# Mutating an antibody Fv against a bacterial four helix bundle protein

The target is a bacterial four helix bundle protein: MKIQSYKDLIVWQKSMRLVTAVFELTSRFPQSELYGITSQMRRAAVSVPSNIAEASGRRSAKEYRQFYAISYGSVLELETQLLISQKLNFGDIHKYKDIYSLLIEVSKMLHVMTFDLRNKGLTTKHYDLSPKI

The starting Fv, numbered sequentially along each chain: VH: DVQLQESGPSLVKPSQTLSLTCSVTGDSIDGGFGSWIRKFPGNRLEYMGFVFLLLSPLYNPSLKSRISITRDTSKNQYYLDLNSVTTEDTATYYCANGDDEYWGQGTLVTVSA VL: DIVLTQSPATLSVTPGNSVSLSCRASQSIGDSLHWYQQKSHESPRLLIKYASQLLSGIPSRFSGSGSGTDFTLSINSVETEDFGMYFCQQTQRFPVTFGGGTKLEIK

Backbone model:
Amino acid sequence: MKIQSYKDLIVWQKSMRLVTAVFELTSRFPQSELYGITSQMRRAAVSVPSNIAEASGRRSAKEYRQFYAISYGSVLELETQLLISQKLNFGDIHKYKDIYSLLIEVSKMLHVMTFDLRNKGLTTKHYDLSPKI
Amino acid sequence: DVQLQESGPSLVKPSQTLSLTCSVTGDSIDGGFGSWIRKFPGNRLEYMGFVFLLLSPLYNPSLKSRISITRDTSKNQYYLDLNSVTTEDTATYYCANGDDEYWGQGTLVTVSA
Amino acid sequence: DIVLTQSPATLSVTPGNSVSLSCRASQSIGDSLHWYQQKSHESPRLLIKYASQLLSGIPSRFSGSGSGTDFTLSINSVETEDFGMYFCQQTQRFPVTFGGGTKLEIK
Repeated sequence: MKIQSYKDLIVWQKSMRLVTAVFELTSRFPQSELYGITSQMRRAAVSVPSNIAEASGRRSAKEYRQFYAISYGSVLELETQLLISQKLNFGDIHKYKDIYSLLIEVSKMLHVMTFDLRNKGLTTKHYDLSPKI
Repeated sequence: DVQLQESGPSLVKPSQTLSLTCSVTGDSIDGGFGSWIRKFPGNRLEYMGFVFLLLSPLYNPSLKSRISITRDTSKNQYYLDLNSVTTEDTATYYCANGDDEYWGQGTLVTVSA
Repeated sequence: DIVLTQSPATLSVTPGNSVSLSCRASQSIGDSLHWYQQKSHESPRLLIKYASQLLSGIPSRFSGSGSGTDFTLSINSVETEDFGMYFCQQTQRFPVTFGGGTKLEIK
């Protein structure tokens, strides 16, 4: 018997590692940021694997892509927050390397899952009036 | 194994640009963290700056606009340019990778008239 | 910039004895403190990262401790190959800075 779970997805596994790395980095941020950028970064990081898992419970192809798109948006938000925190000189400089490496890998995988219609074999049927040119 | 090797001139005249190359073997620098560190006479170490992925390099403020760190992933190399050198820039120059775990052998650069 | 103060500047020891090298930061750096060994005419060698994490291939006689501002590198039963310079490095805040070093010498 073959068990297929979102936990077997490489993108989910790497995004879980990304969460851990973000929490480790932000634990070294100034305590004045606990409810500021620390909280924002942690929330964005957790959203990445959470929405991958949500997509696996999808009921339609449209919902499946929607949750991967939300996950991808959280990666872009997190990337921006990492750039901000680095420019503010927060956290251990060497910890950024591991996070960016994971983030780039996860970003590439989520981009494919979100935007590559050919890989899904999906067809969208809807009644619609195409605009002229 | 990862190995780094610095190359460039050993003697540079004041006011010139010091240009060094770091060649990396044994691993790709595509996701690499490239740093330049120098050791002055008297054993004082100074972290000059680093480059990582597509991010803007981060430079020690002590070097201000004199420093440029770049890379070429197709050649697996990092570069250091230090403008307007003086005799106070005489040092052994190191490149490092992998969170400063892997260092080159260092190259002594003397700035002298 | 975060200043790292290493003491003593020179430490003379007979092989077989144990030593401790001190590194103090001018402000809290958590555990973002790393220890390097540099022998004459060699490049620095990373021994310990993040205060206490011994790198693979480094002898177990080396250990590190501390957090915040006060850090220690300990060498149990010093061997002849251990003589040389020891530097601490902080990475909590850019620019990355190094201590002035401790020279470990025989006698």

All structures here are models, and every effect on binding was predicted from them rather than measured.

## VH L53→R, VL S32→L and VL Y50→N

With these mutations, predicted affinity fell sharply. Originally, VH L53 lay against target Y100, VL S32 and Y50 hydrogen-bonded to target D92, and Y50 also leaned on K95. The mutant could not be placed reliably. Disturbing the bonds to D92 is a plausible cause, though no mutation was isolated.

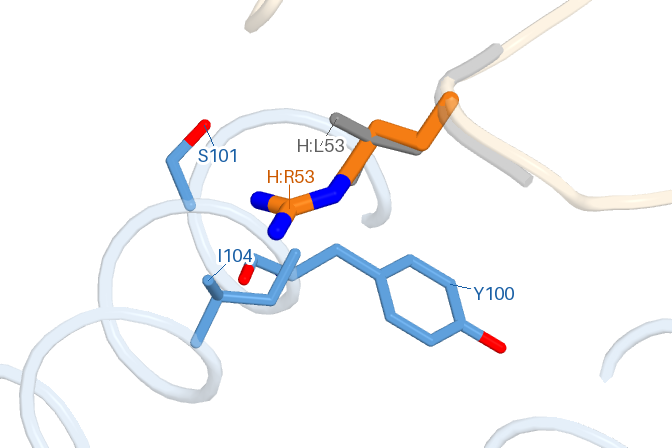
VH L53→R overlaid on the earlier pose near target Y100, S101 and I104, with the old side chain gray, the new one orange and target residues blue. Each close-up shows one of several predicted models, with close polar atoms joined by dashes; a bond that most other predictions lack is treated as absent in the text.

## VL S32→Y

This mutant was expected to grip the target far more loosely than the baseline, still the starting Fv. The CDR-L1 serine had hydrogen-bonded to target D92, whereas tyrosine gave no trustworthy pose. Both carry a hydroxyl, but the ring holds it much farther out, so the site probably needs a small side chain.

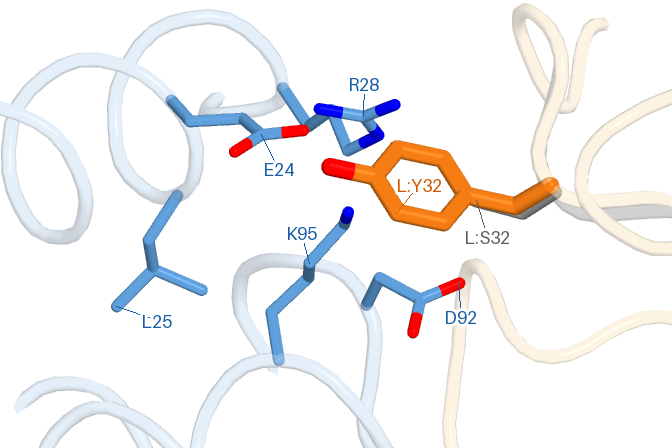
VL S32→Y overlaid on the earlier pose, with target E24, L25, R28, D92 and K95.

## VH F33→S, VH L53→M and VL S32→K

With this set applied, modelled binding was greatly reduced. VH F33 had covered target H94 and K97, and VH L53 had met Y100, but the mutant's placement was uncertain. Lysine at VL 32 might seem a natural partner for target D92, yet it may simply be too long. Shrinking F33 could also have contributed.

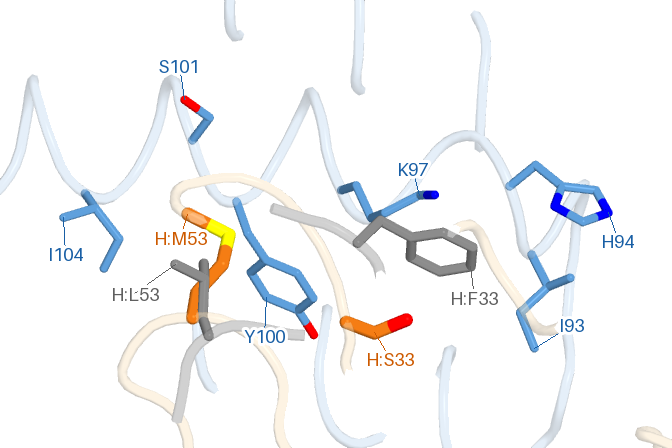
VH L53→M and F33→S, with target I93, H94, K97, Y100, S101 and I104.

## VH F50→H

This variant lost much of its predicted affinity. The CDR-H2 phenylalanine had rested on target I93, and histidine left no dependable pose. A smaller, more polar ring is presumably a poor partner for isoleucine, which offers nothing to hydrogen-bond with.

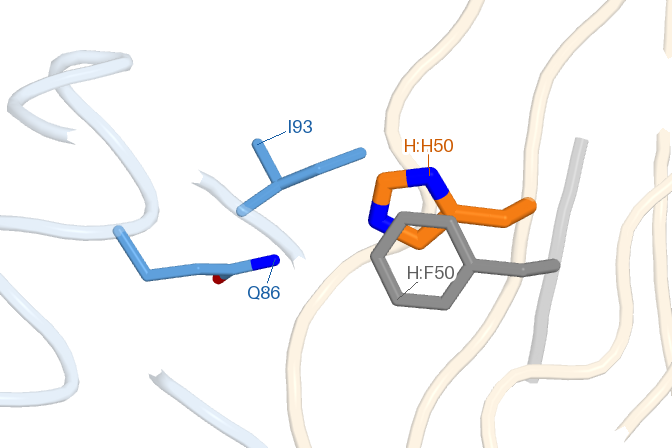
VH F50→H, with target Q86 and I93.

## VH D99→Q, VL Q92→Y and VL R93→Y

The prediction for this trio was strongly unfavorable. VH D99 had touched target H94 while sitting near the like-charged D98. In CDR-L3, Q92 had grazed target R28, G91 and D92, and R93 had lain against N89. Adjacent tyrosines may have crowded that loop, but without a credible pose the cause stayed open.

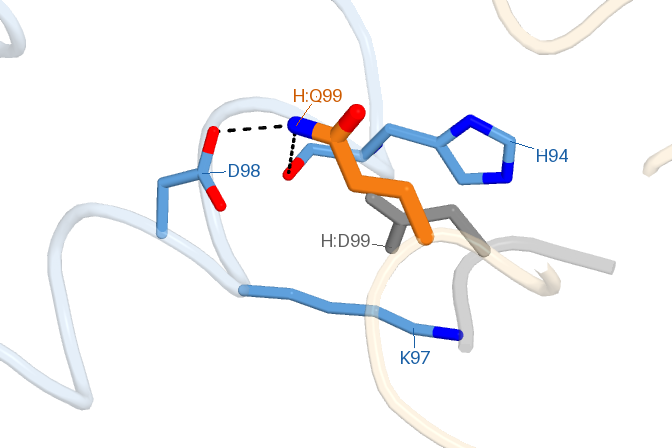
VH D99→Q, with target H94, K97 and D98.

## VH G98→T, VH D99→A and VL G30→Y

Here predicted affinity climbed steeply, and the mutant became the baseline. VH A99 kept the contact with target H94 without putting a negative charge beside target D98. VL Y30 reached target R28, where glycine had made no lasting contact, while VH T98 only brushed K97, as before. Relieved repulsion and an aromatic ring against arginine are both reasonable explanations, but their shares could not be separated.

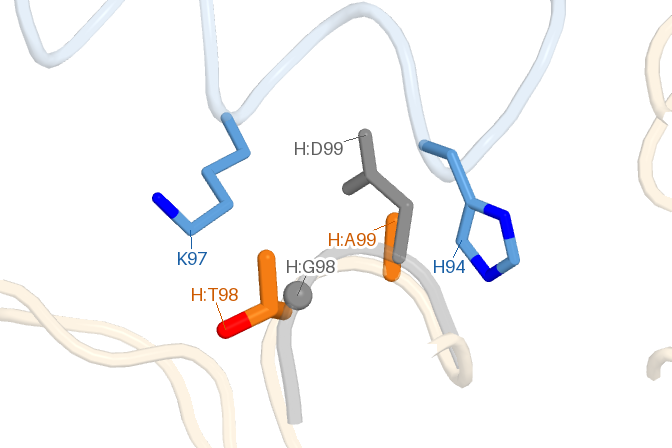
VH D99→A and G98→T, with target H94 and K97.

## VH F33→T, VH F52→Y and VL D31→Y

This mutant was expected to hold the target more loosely than the baseline. VH T33 gave up the contact with target H94 and hardly reached K97. VL Y31 still met target R28, but without the aspartate's salt bridge. VH Y52 stayed against target K97 and Y100 and added a hydrogen bond to S101, apparently too little to compensate.

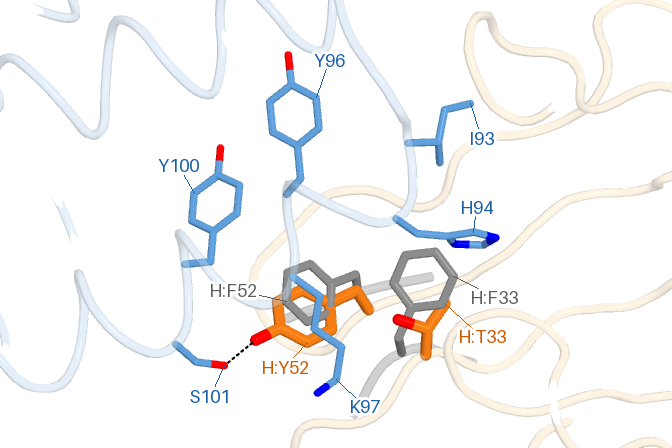
VH F52→Y and F33→T, with target I93, H94, Y96, K97, Y100 and S101.

## VH G32→D, VH F33→M and VH F52→L

Modelled binding was enhanced, and these mutations were carried forward. VH M33 retained target H94 and K97 and added I93. VH L52 retained target K97 and Y100 and added Y96. VH D32 made only a glancing new contact with K97. Aliphatic side chains may follow this helical surface better than rigid rings, although neither swap was tested alone.

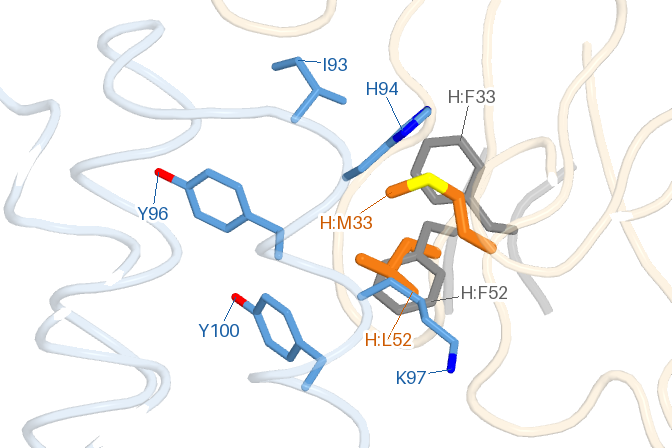
VH F52→L and F33→M, with target I93, H94, Y96, K97 and Y100.

## VH M33→E, VH E101→G and VL Q92→E

This variant suffered a large loss of predicted affinity. VH E33 abandoned target I93 and H94 and scarcely met K97. VL 92 exchanged a hydrogen bond to the target R28 backbone for a like charge near D92. Neither residue at VH 101 made steady contact.

Elsewhere, VH D100 lost target H94 and VL V96 lost I93. New salt bridges from VH D32 and D100 to target K97, plus a hydrogen bond from VH T98 to H94, evidently did not make up for this.

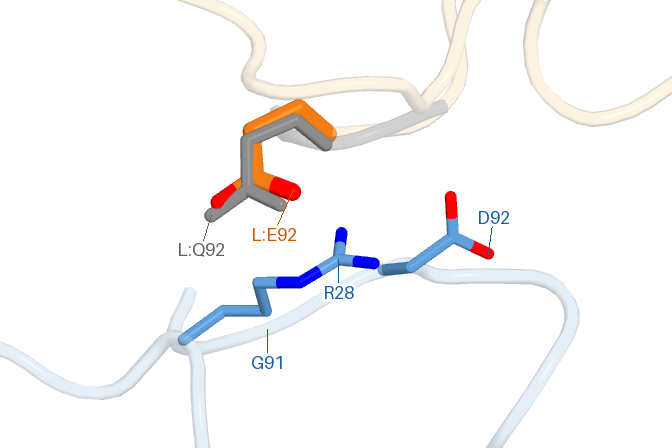
VL Q92→E, with target R28, G91 and D92.

## VL T91→R

This mutation appeared highly unfavorable in the model. The CDR-L3 threonine had hydrogen-bonded to target D92, paired backbone to backbone with I93, and touched H94. Arginine kept only H94, now with a hydrogen bond. Its bulk probably disturbed the wider fit, since VH M33, VH D100 and VL R93 lost their packing against target I93, H94 and N89, respectively.

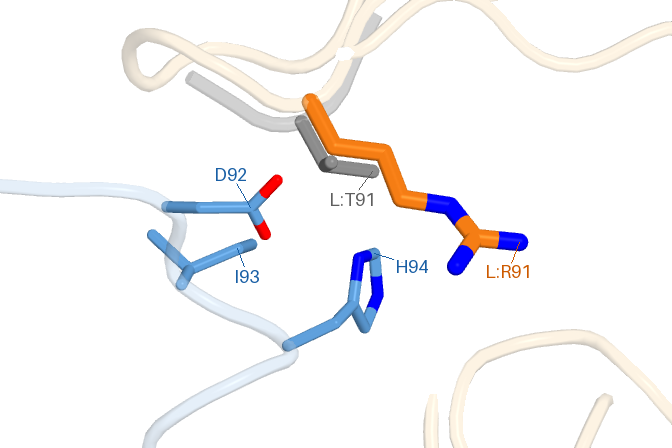
VL T91→R, with target D92, I93 and H94.

## VH L53→S, VH L58→M and VH A99→S

Predicted affinity was preserved, and the baseline stayed. VH 53 shifted from target I104 to Y100, while VH M58 met Q86 as leucine had. VH S99 stayed against target H94 and bonded to its backbone, and VH S56 gained a backbone hydrogen bond to Q86. The extra bonds brought no clear benefit, perhaps because polar groups must shed water to form them.

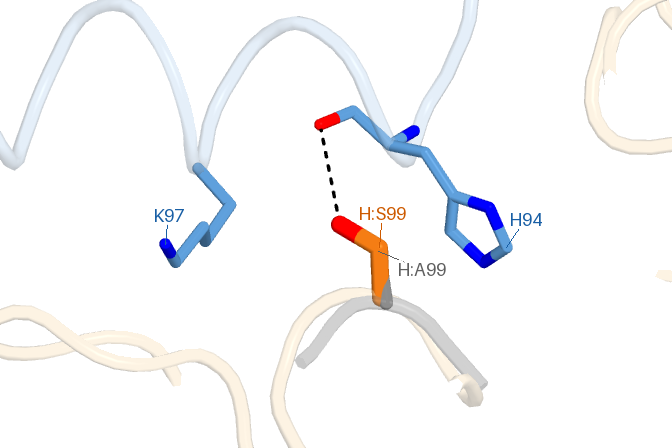
VH A99→S, with target H94 and K97.

## VH L54→G, VH A99→P and VL V96→T

This mutant was expected to grip about as tightly as the baseline, and was not adopted. VH P99 added target K97 to its H94 contact, but VL T96 loosened from I93 and VH L52 lost Y100. VH 54 only skimmed the target, as either leucine or glycine. Gains and losses may have cancelled.

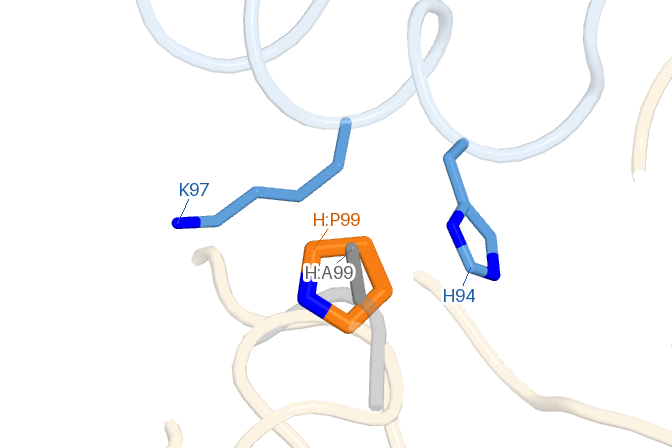
VH A99→P, with target H94 and K97.

## VH L55→D

With this mutation, predicted binding was enhanced, giving a new baseline. The CDR-H2 leucine had lain against target L83, Q86 and Y100, whereas aspartate made no persistent contact. The gains came elsewhere: VH D30 formed a salt bridge with target K108, VH F50 reached Q86, and VH L54 settled against E79. Releasing the leucine probably let the loops seat differently.

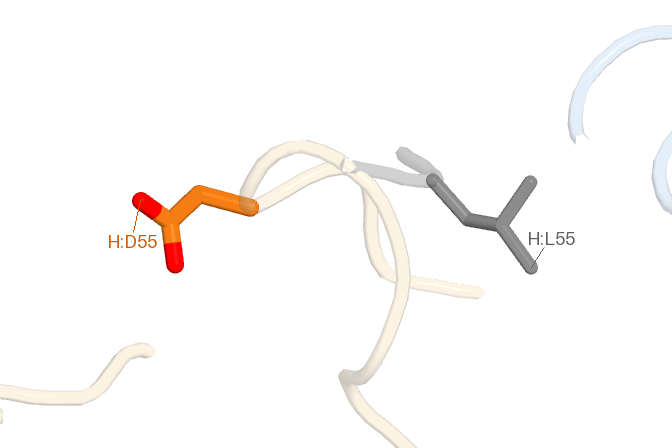
VH L55→D, with the old binder overlaid on the new pose and no target residue near enough to draw.

## VH D55→L, VH A99→N and VL Q92→E

This variant lost predicted affinity. The restored VH L55 regained target L83 and Y100, but VH F50 lost Q86, L54 lost E79 and M33 lost I93. VH N99 bonded to the target H94 backbone and reached K97. VL E92 turned a faint contact with target R28 into a salt bridge, but again sat near D92. Both that repulsion and the reversion are plausible culprits.

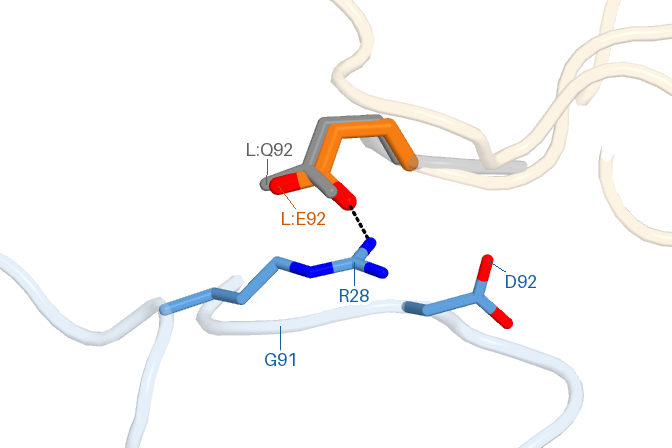
VL Q92→E, with target R28, G91 and D92.

## VH L58→F, VL Y30→K and VL F94→D

This combination was predicted to be very unfavorable. VH 58 lost its slight contact with target Q86, and VL K30 bonded to the R28 backbone in place of the tyrosine's packing. VL D94 kept both the backbone hydrogen bond to target N89 and the contact with I93. These modest changes hardly explain so large a drop, though a carboxylate against isoleucine and a lysine beside arginine are both chemically awkward.

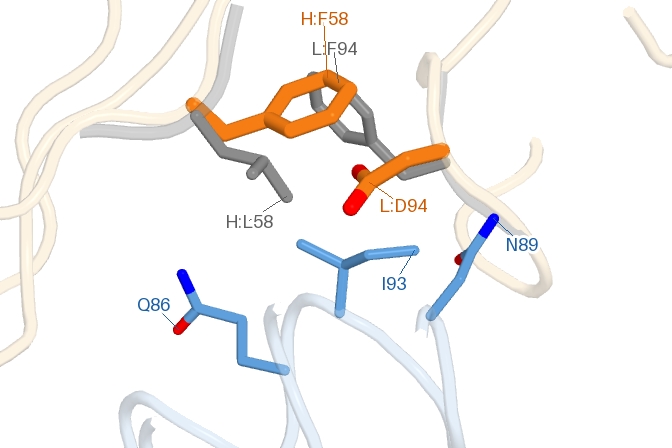
VL F94→D and VH L58→F, with target Q86, N89 and I93.

## VH L54→G, VL D31→N and VL Y50→T

With these mutations, predicted affinity slipped. VH G54 lost target E79 and only grazed Y100. VL N31 reduced the salt bridge with target R28 to a hydrogen bond. VL T50, presumably too short, lost the tyrosine's bond to target D92 and its packing against D92 and K95. Any of these losses could have contributed.

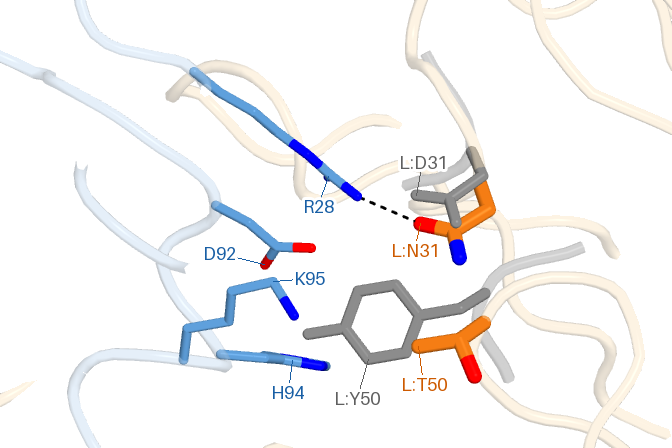
VL Y50→T and D31→N, with target R28, D92, H94 and K95.

## What the predictions favor for this target

The best design combined VH G32→D, F33→M, F52→L, L55→D, G98→T and D99→A with VL G30→Y. It had a confidently modelled interface and was predicted to bind far better than the start.

Its sequence: VH: DVQLQESGPSLVKPSQTLSLTCSVTGDSIDGDMGSWIRKFPGNRLEYMGFVLLLDSPLYNPSLKSRISITRDTSKNQYYLDLNSVTTEDTATYYCANTADEYWGQGTLVTVSA VL: DIVLTQSPATLSVTPGNSVSLSCRASQSIYDSLHWYQQKSHESPRLLIKYASQLLSGIPSRFSGSGSGTDFTLSINSVETEDFGMYFCQQTQRFPVTFGGGTKLEIK

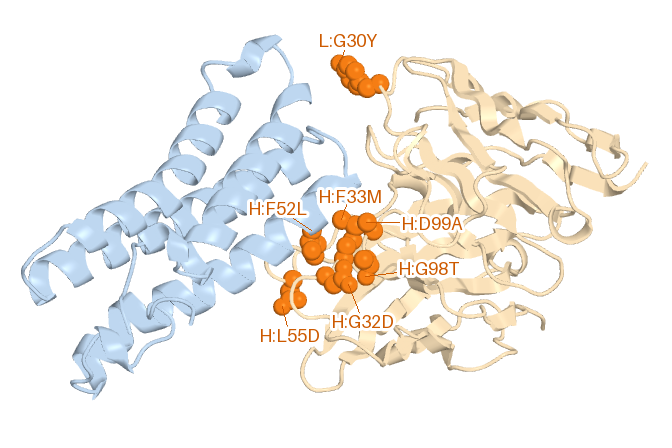
The whole final complex, with the target pale blue, the binder pale orange and side chains that differ from the start as orange spheres.

The predictions favor small polar residues at VL S32 and T91, which join VL Y50 in hydrogen-bonding to target D92. They favor hydrophobic cover for target I93, supplied by VH M33, VH F50, VL F94 and VL V96. Target H94 suits a hydrogen bond from VH D100 and a compact, uncharged neighbor at VH 99, where alanine, serine and proline all appeared acceptable.

Farther out, the preferred design placed VH L52 against target Y96, K97 and Y100, and met target R28 with an aromatic VL Y30 and an acidic VL D31. At VH 55, aspartate was favored over leucine despite making no steady contact.

Single mutants argue against bulk at VL 32 or 91 and histidine at VH 50. Combined mutants suggest, less firmly, avoiding short or charged residues at VH 33 and acidic residues facing target D92 or D98.